Editing an antibody Fv against the RelE toxin

The target was the RelE toxin of the RelEB toxin-antitoxin system from the Bacteroidota/Chlorobiota group.

Target sequence: MENRVFRTSVFDKRYSRFLKKFPSLKNDLSELEVELTMNPTIGKSLGNGLYKIRLANKDKNKGKSAGYRVVTYLIDESNSLDVYLIIIYDKSEENSIKKPLLAKLVRDLFG

Starting Fv, numbered sequentially along each chain: VH: EVQLVQSGAEVKKPGSSVKVSCKASGGTYKNYYISWVRQAPGQGLEWMGGIVSSYGKANYAQKFQGRVTITADESTSTAYMELSSLRSEDTAVYYCAREEPYTRNSPSVSWGQGTLVTVSS VL: NFMLTQPHSVSESPGKTVTISCTRSSGDIEDYLFYWYQQRPGSAPTTVIYRNDKRPSGVPDRFSGSIDSSSNSASLTISGLKTEDEADYYCQSIGSIFSPWVFGGGTKLTVL

All structures and changes in binding described here were computed predictions, not laboratory measurements.

The first variant changed VL tryptophan 101 to arginine, in CDR-L3, and was predicted to bind far more tightly than the starting design. Neither residue made steady contact with the target, so the contacts did not explain the gain. An indirect effect on loop shape or local charge was one possibility. This variant became the baseline, and VL Arg101 was carried forward.

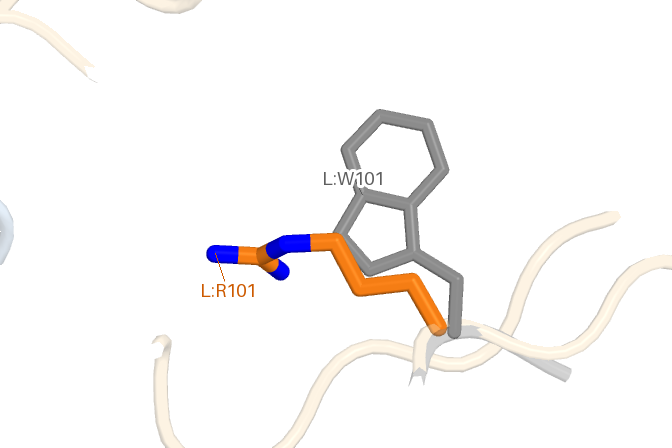
VL tryptophan 101 to arginine is shown with the old side chain gray and the new one orange; target residues, blue in close-ups, are too distant to appear here. The close-ups each come from a single predicted structure, whose polar contacts are dashed; the text counts only contacts that most of the models share.

Changing VH threonine 103 to isoleucine, in CDR-H3, was disfavored by the calculation. The threonine had lain at the edge of contact with target Asn3, Asn79, Ser80 and Leu81. Isoleucine packed against Asn3, but neighboring VH Tyr102 lost its packing on target Leu81. The larger, nonpolar side chain may have gained its contact by unsettling a more useful one. The baseline stayed as it was.

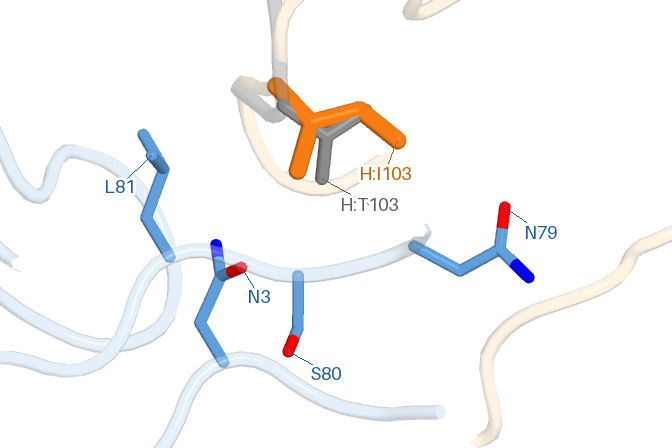
VH threonine 103 to isoleucine is shown with target Asn3, Asn79, Ser80 and Leu81.

Next came VL isoleucine 97 to lysine, in CDR-L3, which was expected to give a much weaker binder. Isoleucine had rested against Val34, Glu35 and Met38 on a target helix. Lysine kept the backbone hydrogen bond to Glu35 but lost that packing, and a new hydrogen bond from VH Asn105 to target Asn79 did not compensate. Despite the nearby glutamate, this position apparently needed nonpolar surface more than positive charge.

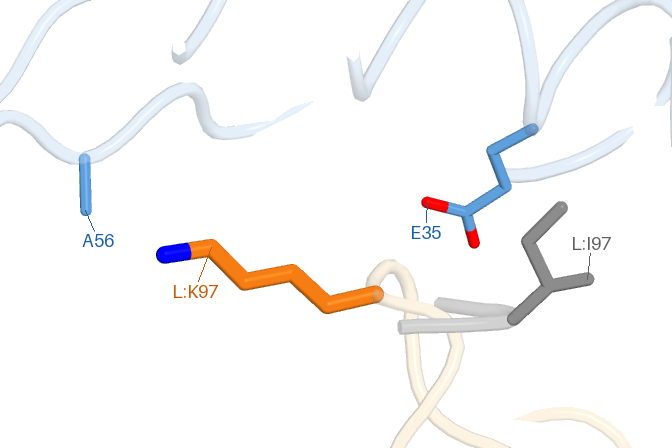
VL isoleucine 97 to lysine is shown with target Glu35 and Ala56, the old binder laid onto the new pose.

In CDR-H1, VH tyrosine 32 to methionine was predicted to be strongly deleterious. The tyrosine had only grazed target Met38, yet with methionine the Fv could no longer be placed on the target with confidence. So slight a contact hardly accounted for the loss, and the ring may instead have supported the binder's own loops.

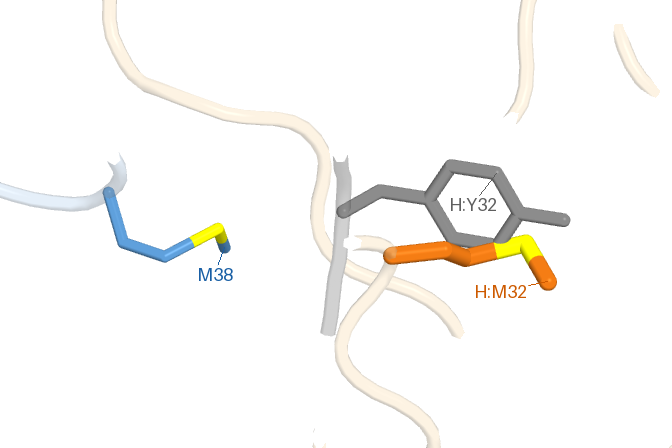
VH tyrosine 32 to methionine is shown beside target Met38.

The edit of VH tyrosine 102 to leucine, in CDR-H3, was predicted to be about neutral. Like tyrosine, leucine hydrogen-bonded through its backbone to target Asn3 and to the backbone of Met38, and it packed against target Pro40, Thr41 and Leu81. Main-chain bonds can survive a change of side chain, and leucine seemed to offer enough hydrophobic surface to stand in for the ring. With no clear gain, the baseline kept tyrosine.

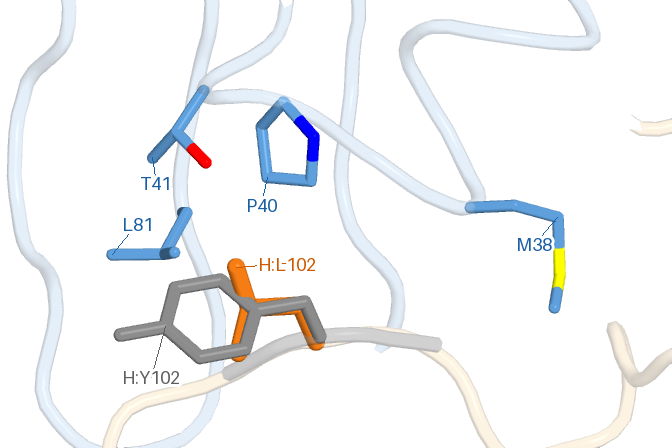
VH tyrosine 102 to leucine is shown with target Met38, Pro40, Thr41 and Leu81.

A variant with VH tyrosine 32 changed to leucine underperformed the baseline badly in silico. Where tyrosine had lightly touched target Met38, leucine left no reliable binding pose. As methionine had fared similarly, hydrophobicity alone appeared insufficient here. The shape of the ring, its hydroxyl or both probably mattered.

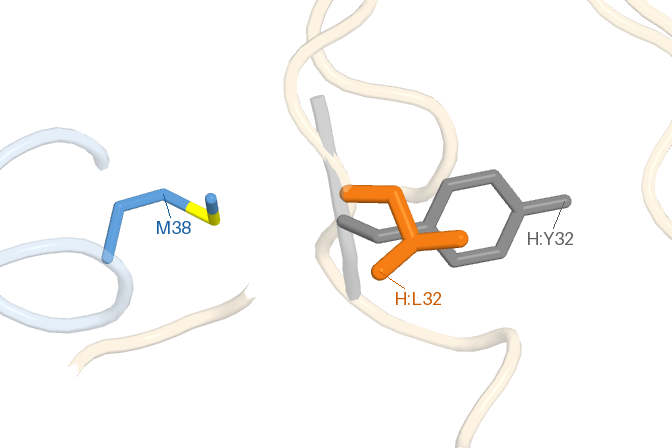
VH tyrosine 32 to leucine is shown beside target Met38.

Changing VH glutamate 100 to phenylalanine, in CDR-H3, was heavily disfavored by the calculation. Glutamate had made only marginal contact with target Met38, and the variant's pose was too uncertain for its contacts to be read. Replacing a flexible, charged side chain with a bulky ring may have disturbed the loop that presented VH Pro101 and Tyr102 to the target.

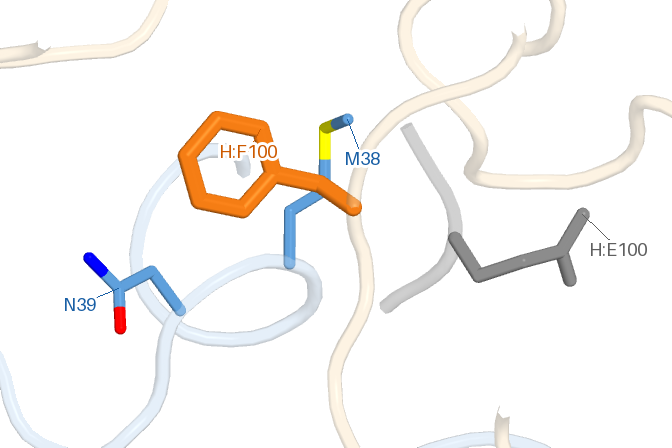
VH glutamate 100 to phenylalanine is shown with target Met38 and Asn39.

With VH tyrosine 29 changed to valine, in CDR-H1, the Fv was predicted to bind far more weakly. Tyrosine had lain against Met1 and Glu2 at the target's amino terminus, whereas the valine variant had no dependable placement. A short, branched side chain presumably could not reproduce the interactions of the tyrosine.

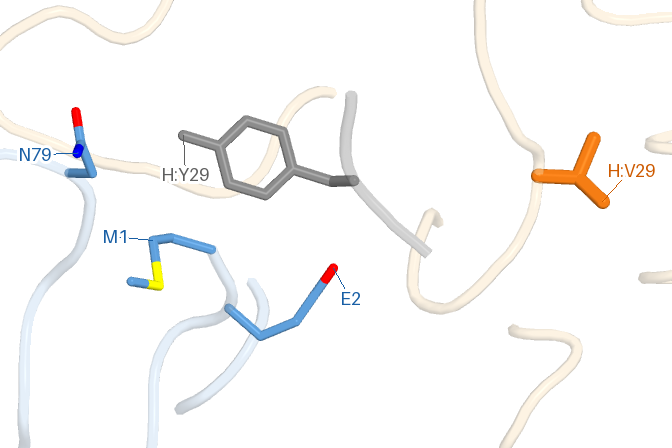
VH tyrosine 29 to valine is shown with target Met1, Glu2 and Asn79, the variant laid onto the baseline pose.

At the same position, VH tyrosine 29 to phenylalanine was also predicted to be highly deleterious. It preserved the ring that had packed against target Met1 and Glu2, yet the complex again could not be modelled confidently. This pointed to the hydroxyl, which both replacements lacked. In the starting design, the tyrosine had hydrogen-bonded to the backbone of target Asn79, although that bond was not evident in the baseline, so this explanation remained tentative.

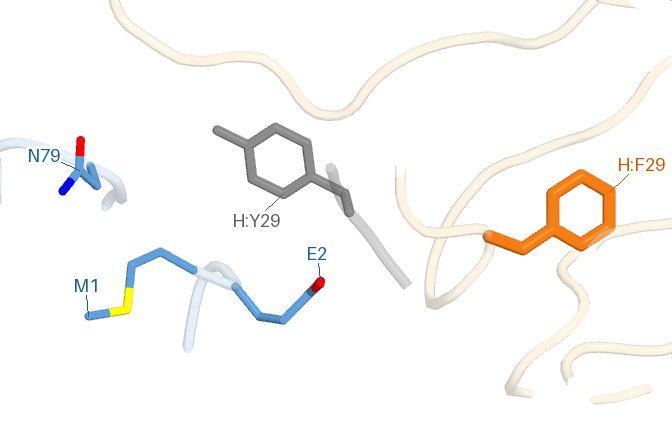
VH tyrosine 29 to phenylalanine is shown with target Met1, Glu2 and Asn79, the variant laid onto the baseline pose.

The next variant changed VH proline 101 to tryptophan, in CDR-H3, and was expected to be a far weaker binder. Proline had sat against target Met38; with tryptophan, no trustworthy arrangement of the complex emerged. Proline is compact and restricts the backbone, so the edit may have both loosened the loop and crowded the target helix.

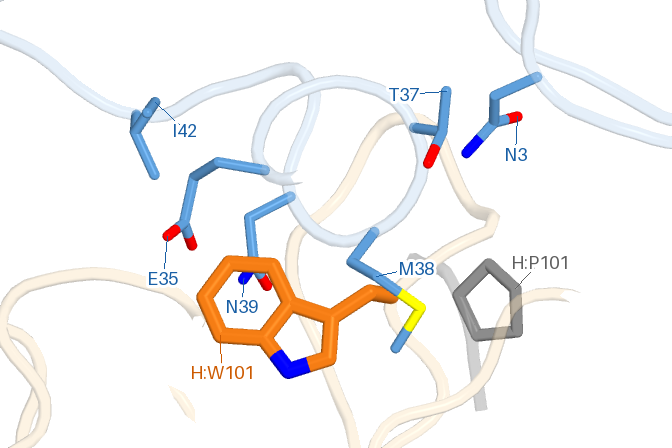
VH proline 101 to tryptophan is shown with target Asn3, Glu35, Thr37, Met38, Asn39 and Ile42, the variant laid onto the baseline pose.

In CDR-L3, VL isoleucine 97 to glutamate underperformed in silico. The packing on target Val34, Glu35 and Met38 and the backbone bond to Glu35 disappeared, leaving a glancing contact with target Arg54. Hydrogen bonds from VL Ser96 to target Glu35 and from the VH Asn31 backbone to target Glu2 were also lost. Meanwhile, VL Leu33 settled against target Asn39 and Ile42, and VL Arg101 formed a salt bridge with Glu35. Those gains may explain why glutamate cost less than lysine, but neither charge replaced the isoleucine.

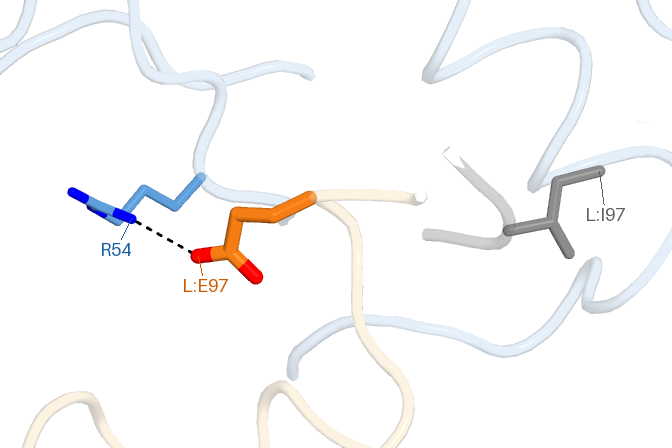
VL isoleucine 97 to glutamate is shown with target Arg54, the old binder laid onto the new pose.

In the same loop, VL serine 96 to arginine was favored by the calculation. Serine had hydrogen-bonded to target Glu35. Arginine made a salt bridge with that glutamate, packed against it and target Ile42, and hydrogen-bonded to the backbone of target Arg54. Its length and positive charge seemed well suited to an acidic residue with nonpolar surface nearby. Elsewhere, VH Tyr55 gained packing on target Glu31, while VL Ile97 and Phe98 lost theirs on target Val34 and VH Asn31 lost its backbone bond to target Glu2. This variant became the baseline, carrying VL Arg96 and Arg101.

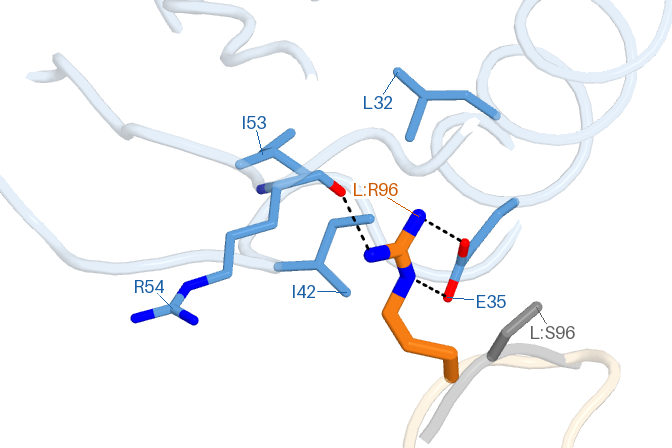
VL serine 96 to arginine is shown with target Leu32, Glu35, Ile42, Ile53 and Arg54.

Changing VH valine 52 to aspartate, in CDR-H2, gave a variant predicted to bind much more weakly than the new baseline. Valine had packed against target Val34, which aspartate scarcely reached, and VL Arg96 lost its bond to the backbone of target Arg54. A carboxylate is costly to remove from water, and the nonpolar Val34 probably offered little in return.

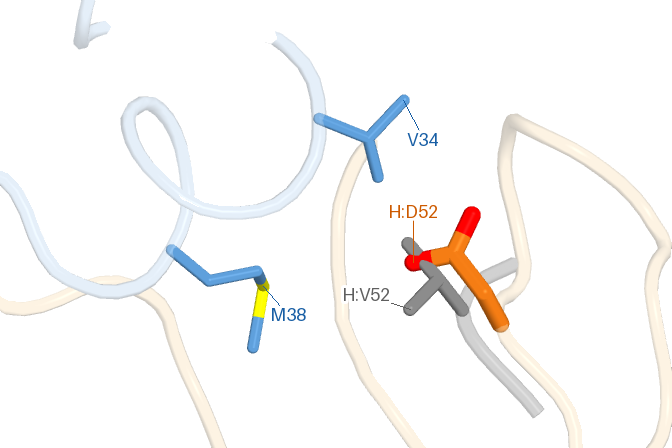
VH valine 52 to aspartate is shown with target Val34 and Met38.

The edit of VL phenylalanine 98 to alanine, in CDR-L3, was predicted to be deleterious. The ring had leaned on target Glu31, whereas alanine made no lasting contact with the target. Adjacent VL Ile97 also lost its packing on target Met38, suggesting that phenylalanine helped position its neighbor as well as covering the helix.

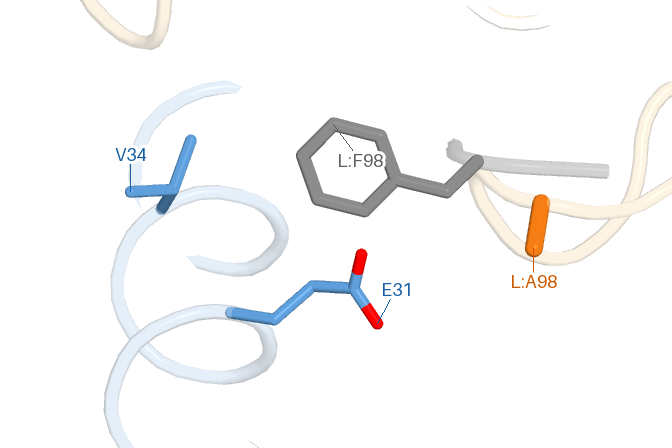
VL phenylalanine 98 to alanine is shown with target Glu31 and Val34.

Another variant changed VL phenylalanine 98 to histidine and was likewise expected to be a weaker binder. Histidine retained the packing against target Glu31, and VH Asn31 regained its backbone bond to target Glu2, but VH Tyr55 no longer packed on Glu31. Taken with alanine, this suggested that simply touching Glu31 was not enough and that the larger, less polar ring fitted better.

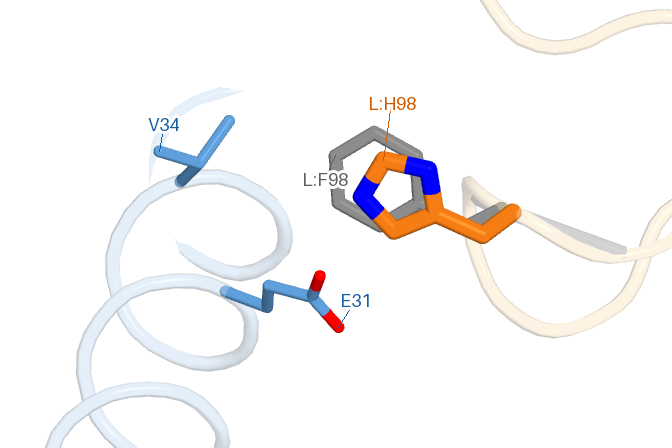
VL phenylalanine 98 to histidine is shown with target Glu31 and Val34.

Changing VL isoleucine 97 to threonine was strongly disfavored by the calculation. Threonine kept both the backbone bond and the packing with target Glu35 but lost the packing on Met38. The pose shifted, VH Tyr29 came away from target Glu2, and VL Arg51 lost its hydrogen bonds to target Asn39 and Thr41. Threonine is branched like isoleucine but smaller and polar. Like lysine and glutamate, it gave up Met38, implying that this hydrophobic contact helped seat the Fv.

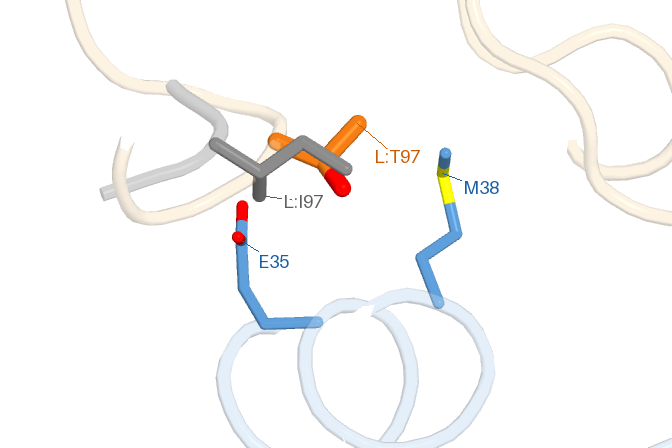
VL isoleucine 97 to threonine is shown with target Glu35 and Met38.

The best design overall combined VL tryptophan 101 to arginine with VL serine 96 to arginine. It was predicted to bind far more tightly than the starting Fv, with moderate confidence in its modelled interface.

Final sequence: VH: EVQLVQSGAEVKKPGSSVKVSCKASGGTYKNYYISWVRQAPGQGLEWMGGIVSSYGKANYAQKFQGRVTITADESTSTAYMELSSLRSEDTAVYYCAREEPYTRNSPSVSWGQGTLVTVSS VL: NFMLTQPHSVSESPGKTVTISCTRSSGDIEDYLFYWYQQRPGSAPTTVIYRNDKRPSGVPDRFSGSIDSSSNSASLTISGLKTEDEADYYCQSIGRIFSPRVFGGGTKLTVL

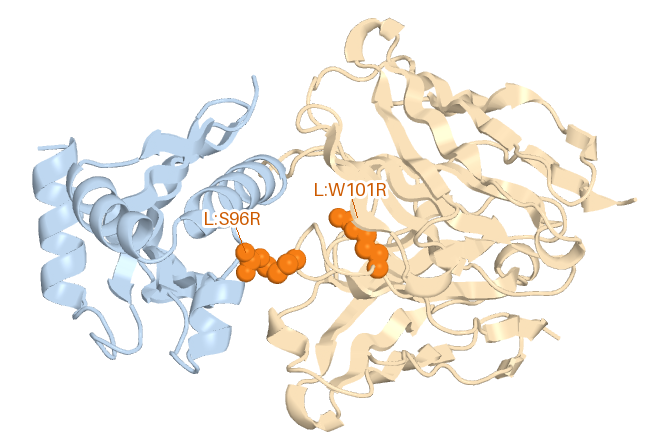
The whole final complex is shown with the target pale blue, the binder pale orange and the side chains that differ from the start as orange spheres.

Overall, the predictions favored a binder that covered target Val34 and Met38 with nonpolar side chains and met the nearby acidic residues with positive ones. VH Val52 lay on Val34, while VH Pro101 and VL Ile97 lay on Met38. VL Arg96 paired with target Glu35, and VL Phe98 supplied a ring against target Glu31. Salt bridges from VH Lys57 to target Glu31 and VH Arg104 to target Asp76 fitted this pattern, though no edit tested them. Arginine was also much preferred to tryptophan at VL 101, for reasons the contacts left unclear.

At VH 102, tyrosine and leucine served about equally, each keeping the backbone bonds and hydrophobic packing. The calculations favored retaining VH Tyr29 at the target's amino terminus, along with VH Tyr32 and Glu100 despite their slight contacts. The changes to avoid were charged or polar residues at VL 97, an acid at VH 52, smaller side chains at VL 98, added hydrophobic bulk at VH 100, 101 or 103, and even the loss of the hydroxyl from VH Tyr29.